# Substitutions in a minibinder designed against shikimate kinase

The target was shikimate kinase from an unclassified Clostridium.

Target sequence: MENRNIALIGMSGCGKTTIGKLLAEKLKLLFYDVDLYIEKGQEKSIKDIFLNGEEYFRKIESLALEEIVNKGGYKVIATGGGVVKDPKNMEHFGEDFIIVFLNRNIEAIAEDIDVSNRPLLSEDLSKIYMIYEQRLPLYKKYCDFEIKYKESIKETIDEILHILS

Starting binder sequence: SEETVEELFKELLNEMVEARQKVVEAYKKEEKGSEKGKKLKKLLKILLKHIFAVIRIYFAYLKNPEIDEEDAKEAMKETFEEFLKAIKAYQ

This is the structural model for those sequences.
């Protein structure tokens, strides 16, 4: 496999960080999680940054993406679930990145979120569905490859490695 | 006198979420790996599928003016009946 840069897109909870970290290990690439990168640089949680508004966060997100993309070395980037909402974010990847969409079943996403300390409410489930429906066309528009998430992390990684080969 | 699609949706969704929450609470009381816990976890997944099916029916109705109001209501009620059957079959 020749060295290639990889960006993972998909809903929050679709496994981008877990899959991305393991993929980077297998391919011997650097790994960045954009949300973690933002939190470290801002010394604040994503939630706290959003208190200043979504437009503010999207500017920080775009700058963080630009910084990561311009770092030396080949890398795997795990993006935030909303990265596709601003086309300028997607422009940072250019032609040097293979963009992989991890399409995970929303029932599975909701089930994993349910392990938090609070119950899933009616409005949470409707919101998950609405966000998925709104973003699905954007994920499909920007991705080079769409991976239907398998029940196994190993199978998902193996499918990604196969597509890249 | 008749419920709107939106009113029925909210009513059914709230009932389904409340019923599922009781199963979540029962699941949390089980020892990890117990047979009862495994069965409850499987039930919880089935219940979520029915909840999202009701959600899909409602939003399909909102996006598609060709869908008849009574057909949407009937589909949601049928899905709710399957949800209830899943709980009863588990007991």
């Amino acid at each position: 496999m020749e060295n290639r840069n990889i960006a993972l897109i998909g809903m929050s909870g679709c496994g981008k960080t877990t899959i991305g970290k393991l993929l980077a290990e297998k391919l011997k690439l650097l790994f960045y999680d954009v949300d973690l990168y933002i939190e470290k640089g801002q010394e604040k949680s994503i939630k706290d940054i959003f208190l200043n508004g979504e437009e503010y966060f999207r500017k920080i997100e775009s700058l963080a993406l630009e910084e990561i993309v311009n770092k030396g070395g080949y890398k795997v980037i795990a993006t935030g679930g909303g990265v596709v909402k601003d086309p300028k974010n997607m422009e940072h990847f250019g032609e040097d990145f293979i963009i992989v969409f991890l399409n995970r079943n929303i029932e599975a996403i909701a089930e994993d979120i349910d392990v938090s300390n609070r119950p899933l409410l009616s409005e949470d489930l409707s919101k998950i569905y609405m966000i998925y429906e709104q973003r699905l066309p954007l994920y499909k528009k920007y991705c080079d490859f769409e991976i239907k998430y398998k029940e196994s992390i190993k199978e998902t990684i193996d499918e990604i490695l196969h597509i890249l080969s | 006198s008749e419920e709107t699609v939106e009113e029925l949706f909210k009513e059914l969704l709230n009932e389904m979420v409340e019923a599922r929450q009781k199963v979540v609470e029962a699941y949390k009381k089980e020892e990890k790996g117990s047979e009862k816990g495994k069965k409850l976890k499987k039930l919880l997944k089935i219940l979520l599928k029915h909840i999202f099916a009701v959600i899909r029916i409602y939003f399909a109705y909102l996006k598609n003016p060709e869908i008849d109001e009574e057909d949407a209501k009937e589909a949601m009620k049928e899905t709710f009946e399957e949800f209830l059957k899943a709980i009863k079959a588990y007991q």

All structures and binding effects described here were computed, and none were measured.

Variant 1. The binder substitutions N14P, Q21N, K41R and K45R improved predicted binding. Both lysines had only grazed the target, whereas R41 formed a salt bridge with target E111, and R45 with target E111 and E151. Arginine's broad, charged tip plausibly suited this acidic patch. N21 traded packing on target P119 for a hydrogen bond to the L120 backbone, while P14 gave up a hydrogen bond to target S122. No substitution could be credited alone, and all four entered the baseline.

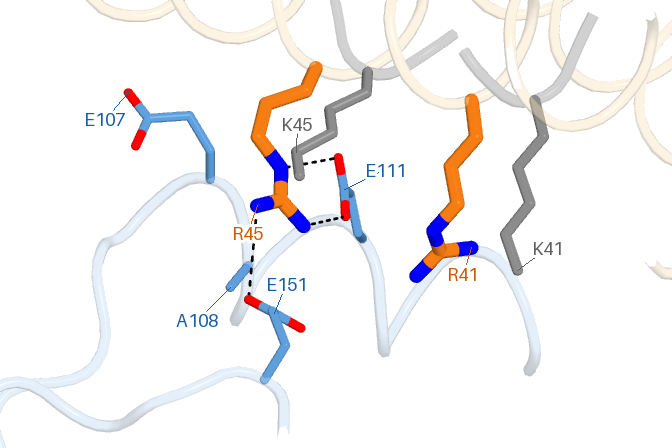
Binder K45R and K41R beside target E107, A108, E111 and E151, with old side chains in gray, new ones in orange and target residues in blue. Only one of the repeated predictions is pictured each time, with dashes for its possible hydrogen bonds; a bond that most other predictions lack is treated as absent in the text.

Variant 2. With K28E, R41Y, L44F and F52M, the binder greatly underperformed the baseline in silico. In helix 2, F52 had packed against target I106, E107, A110, L125 and Y129, but the flexible methionine lost A110 and Y129. Y41 forfeited the salt bridge to target E111, and F44 made no lasting contact. These losses apparently outweighed new ion pairs, including binder E28 with target R118.

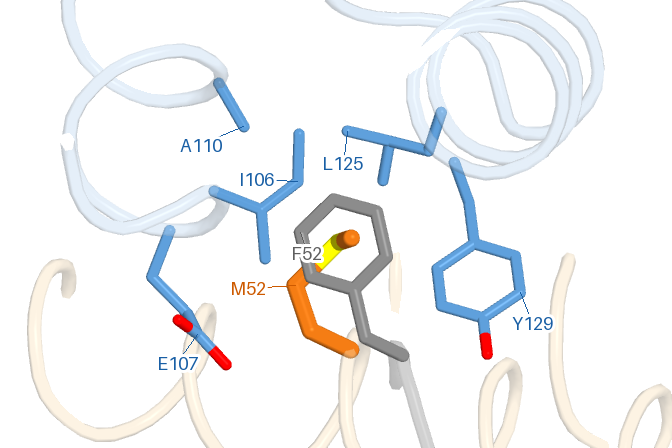
Binder F52M with target I106, E107, A110, L125 and Y129.

Variant 3. L48F and I55V were predicted to destabilize the complex severely. F48 kept the leucine's contacts and added target L120, but neighboring binder F52 lost target A110. The shorter V55 retained target Y129 while losing L125 and S126. Crowding at 48, lost packing at 55, or both may have been responsible.

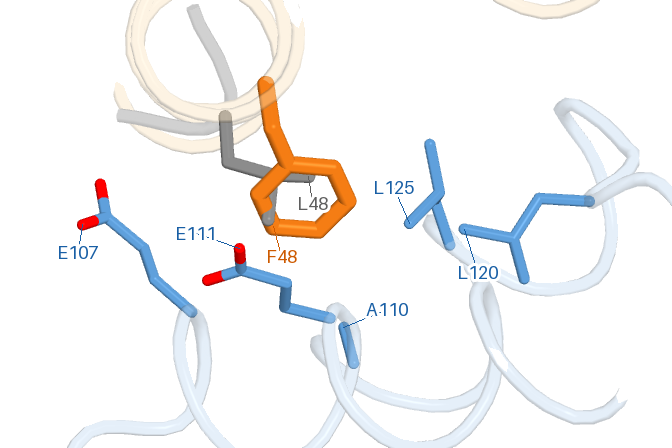
Binder L48F with target E107, A110, E111, L120 and L125.

Variant 4. P14N, K29A, R45K and L48I left predicted binding essentially unchanged and were not kept. N14 restored the hydrogen bond to target S122, K45 lacked the arginine's salt bridges, and I48 preserved most of the leucine's packing. Position 29 made no steady contact either way. Gains, including a restored salt bridge from binder R56 to target E107, may have offset losses.

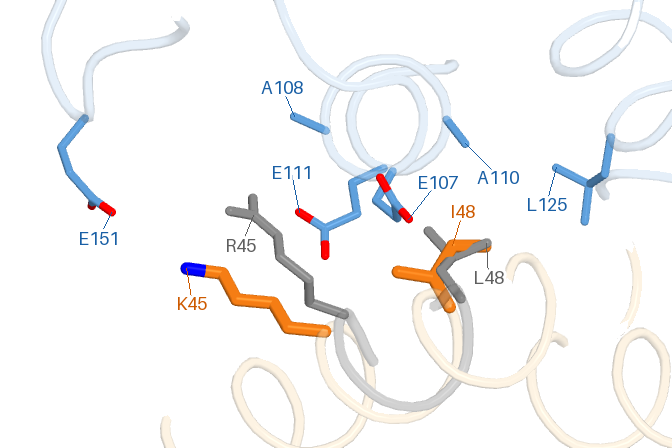
Binder L48I and R45K with target E107, A108, A110, E111, L125 and E151.

Variant 5. F59L and K63V were expected to reduce affinity. The F59 ring had covered target Y129 and M130, whereas leucine reached only Y129. V63 lost the lysine's marginal contact with target E133. Reduced hydrophobic coverage at 59 seemed the likelier cause.

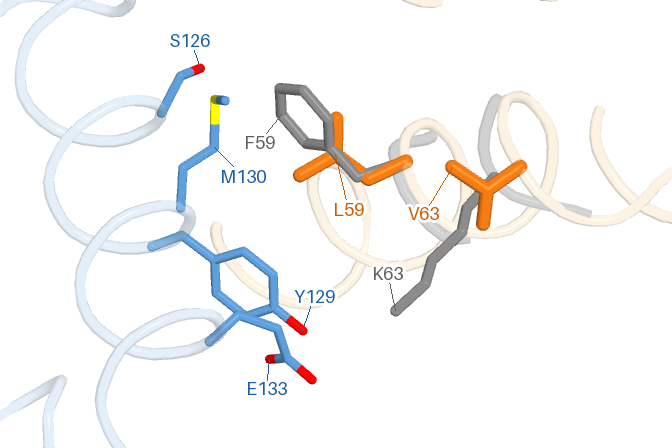
Binder F59L and K63V with target S126, Y129, M130 and E133.

Variant 6. After N21H and F52I, predicted binding was sharply reduced. H21 rested on target P119 without the asparagine's hydrogen bond to the L120 backbone. I52 held target I106 and E107 but lost A110, L125 and Y129, suggesting that a short, branched side chain could not span the surface covered by the ring.

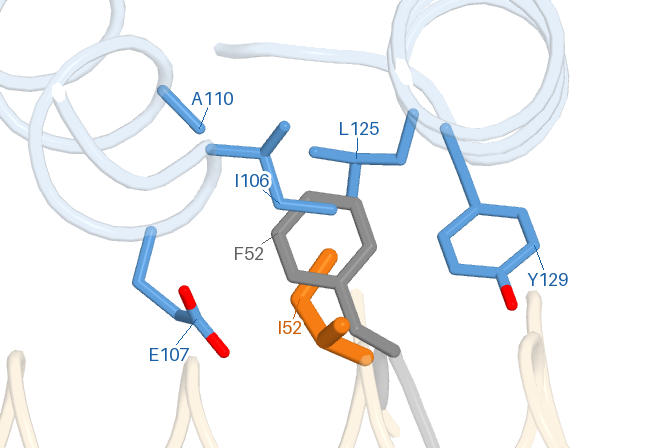
Binder F52I with target I106, E107, A110, L125 and Y129.

Variant 7. The variant carrying L13H and V24H underperformed in silico. In helix 1, L13 had packed on target S122, and histidine added hydrogen bonds to the S122 backbone and to S126. H24 packed on target D114, which valine had only brushed. These added contacts did not explain the decline.

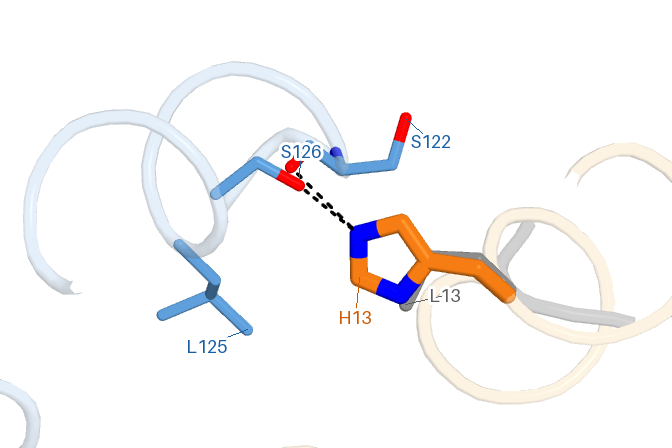
Binder L13H with target S122, L125 and S126.

Variant 8. R20K and Y27R were predicted to stabilize the complex, and both joined the baseline. K20 kept the arginine's salt bridge to target D114, packed against that residue and donated a hydrogen bond to the L120 backbone. Its compact amino group may have fitted this loop better. Position 27 made no steady contact before or after, though an indirect effect remained possible. Elsewhere, binder K28 gained a hydrogen bond to the target N117 backbone, and binder R41 a salt bridge to target D112.

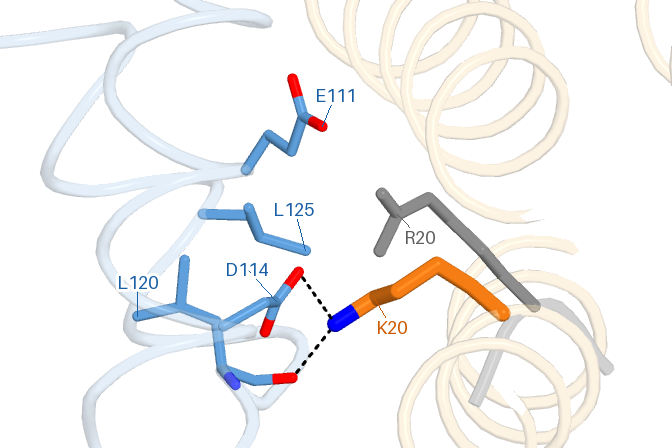
Binder R20K with target E111, D114, L120 and L125.

Variant 9. Combining K20Y, R41A, R45Y and F52L was expected to reduce affinity greatly. No reliable binding arrangement emerged, so new contacts could not be assessed. The substitutions removed the positive charges that had paired with target E111, D112 and D114, along with the ring at 52, and any of these losses could have contributed.

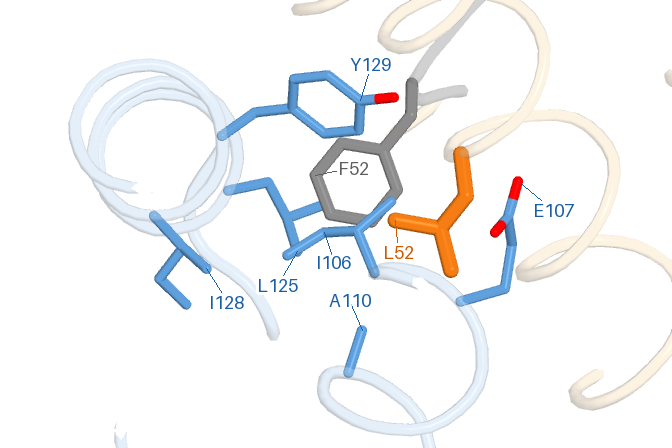
Binder F52L with target I106, E107, A110, L125, I128 and Y129.

Variant 10. Predicted binding fell steeply with P14W, R45V, L48H and F52I. The binder's placement was uncertain. Valine could not replace the salt bridge from R45 to target E111, histidine put a polar group where L48 had met target A110, and isoleucine again replaced the F52 ring. These helix 2 changes probably mattered, although the bulky W14 could not be excluded.

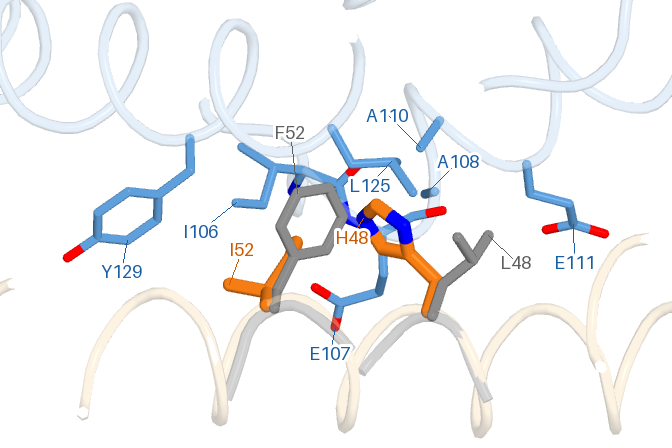
Binder F52I and L48H, laid onto the baseline's pose, with target I106, E107, A108, A110, E111, L125 and Y129.

Variant 11. The L13F, L48I, I51V and R56S variant performed about as well as the baseline in silico and was not adopted. F13 still packed on target S122, I48 matched the leucine's contacts, and V51 remained at the edge of target L125. S56 kept the arginine's packing on target Y129 and added a hydrogen bond to it. These positions appeared to tolerate some variation.

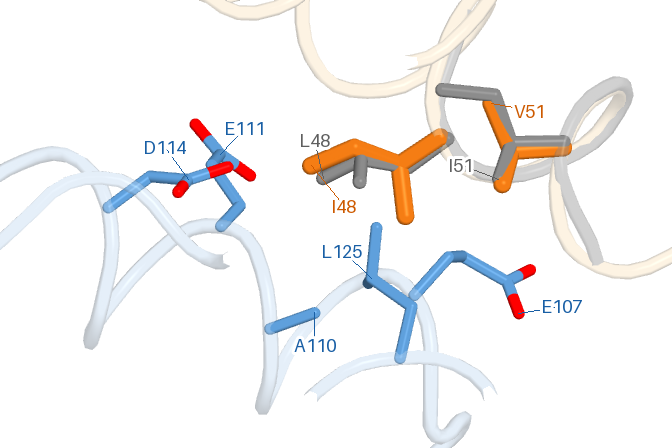
Binder L48I and I51V with target E107, A110, E111, D114 and L125.

Variant 12. F52Y and I55F were predicted to destabilize the complex strongly. Y52 lost target E107, A110, L125 and I128, instead reaching Y132 and hydrogen bonding to E133. F55 likewise left target L125 and S126 for M130 and E133, while binder R56 and F59 lost target Y129. The added hydroxyl and bulk may have displaced helix 2 along the target.

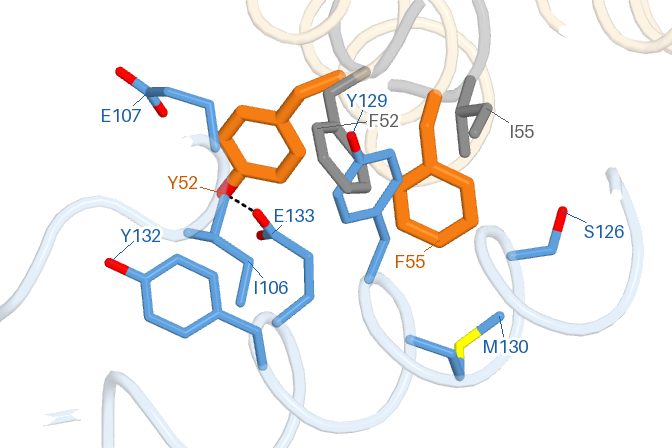
Binder F52Y and I55F with target I106, E107, S126, Y129, M130, Y132 and E133.

Variant 13. With K49H and I55Q, predicted binding was much reduced. Position 49 only skimmed target E107 in either form. Q55 still packed on target L125 and Y129, and formed a hydrogen bond to S126. The contacts alone did not explain the drop, but burying a polar amide between hydrophobic residues may have cost more than the bond returned.

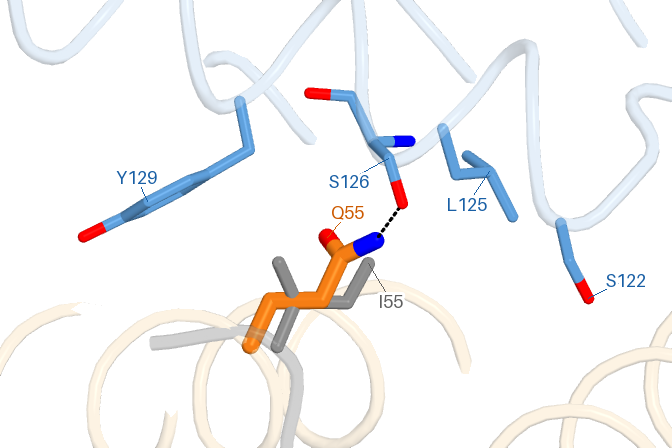
Binder I55Q with target S122, L125, S126 and Y129.

Variant 14. L13A, R41E, I55A and F59V together underperformed in silico by a wide margin. The complex could not be modeled with confidence. Smaller side chains presumably withdrew packing from target S122, L125, Y129 and M130, while E41 brought a negative charge to the position that had paired with target E111 and D112.

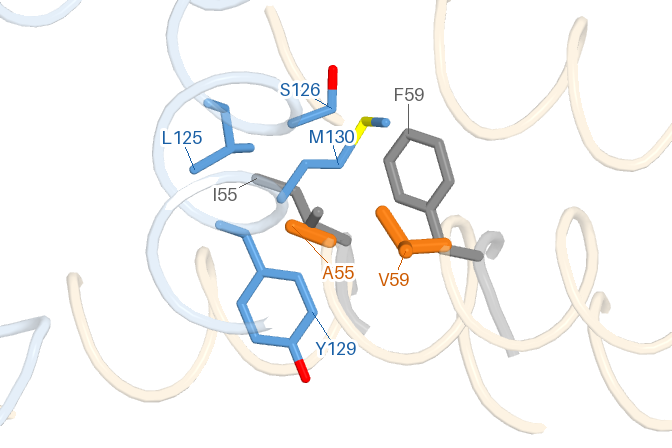
Binder F59V and I55A with target L125, S126, Y129 and M130.

Variant 15. A large loss of affinity was predicted for F52S and F59Y. No dependable bound structure was obtained. Serine was probably too small and polar to replace the ring spanning target I106 to Y129. The effect of adding a hydroxyl at 59, which had faced target Y129 and M130, could not be separated.

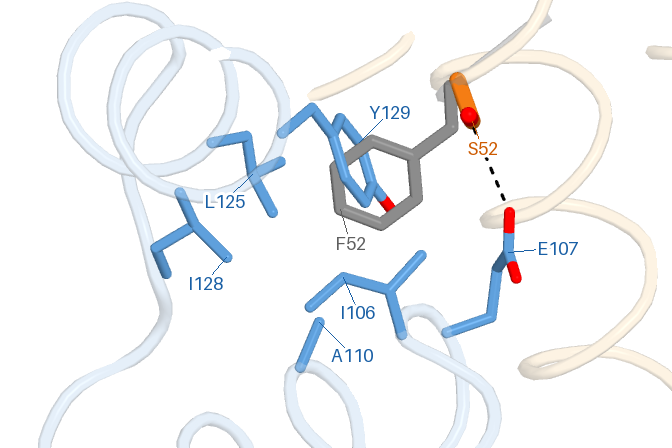
Binder F52S with target I106, E107, A110, L125, I128 and Y129.

Variant 16. L44F and R56H reduced predicted binding. F44 extended the leucine's packing from target E111 to D114, and H56 added a hydrogen bond to target Y129. However, binder N21, V24 and K28 lost contacts with target L120, D114 and V115, respectively. The larger residue at 44 may have unsettled the adjacent helix 1 contacts.

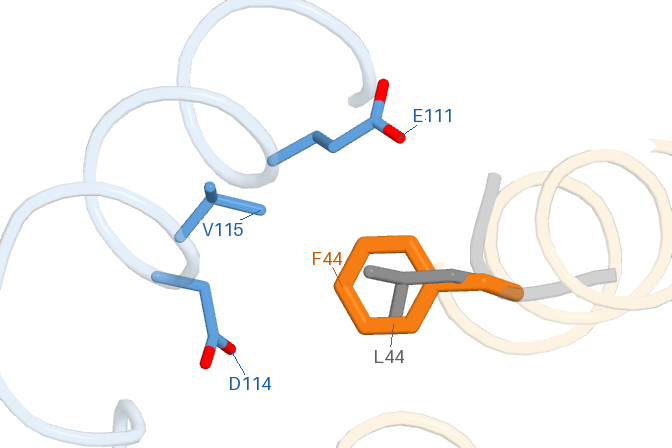
Binder L44F with target E111, D114 and V115.

The best design overall was variant 8, carrying N14P, R20K, Q21N, Y27R, K41R and K45R. It far outperformed the starting binder in silico, and its interface was predicted with confidence.

Final binder sequence: SEETVEELFKELLPEMVEAKNKVVEARKKEEKGSEKGKKLRKLLRILLKHIFAVIRIYFAYLKNPEIDEEDAKEAMKETFEEFLKAIKAYQ

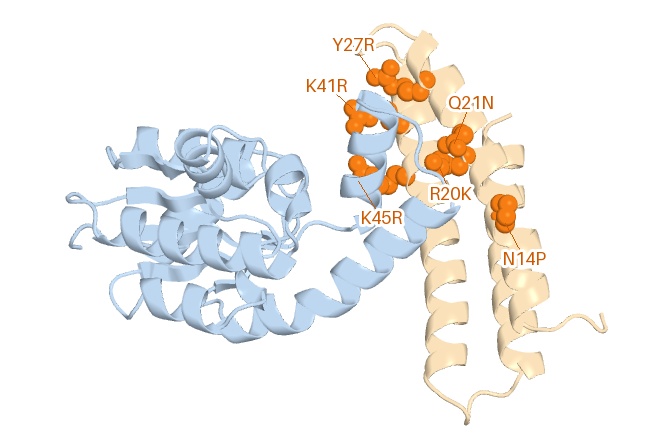
The final complex, with the target in pale blue, the binder in pale orange and side chains that differ from the start as orange spheres.

The predictions favored a hydrophobic core on binder helix 2: phenylalanine at 52 against target I106, A110, L125, I128 and Y129, isoleucine at 55 against L125 and Y129, and phenylalanine at 59 against Y129 and M130. Every variant altering this trio lost predicted binding, although each carried more than one substitution. Leucine or isoleucine suited position 48.

Around the core, the predictions favored positive charge facing the target's acidic residues, with arginine at 41 near E111 and D112, arginine or perhaps lysine at 45 near E111, and lysine at 20 near D114. Binder K20, N21 and K28 also supplied hydrogen bonds to the target's loop backbone. They disfavored smaller or more polar core residues, removal of these charges, and possibly aromatic bulk at 44, 48 or 55. Extra hydrogen bonds alone did not ensure better predicted binding.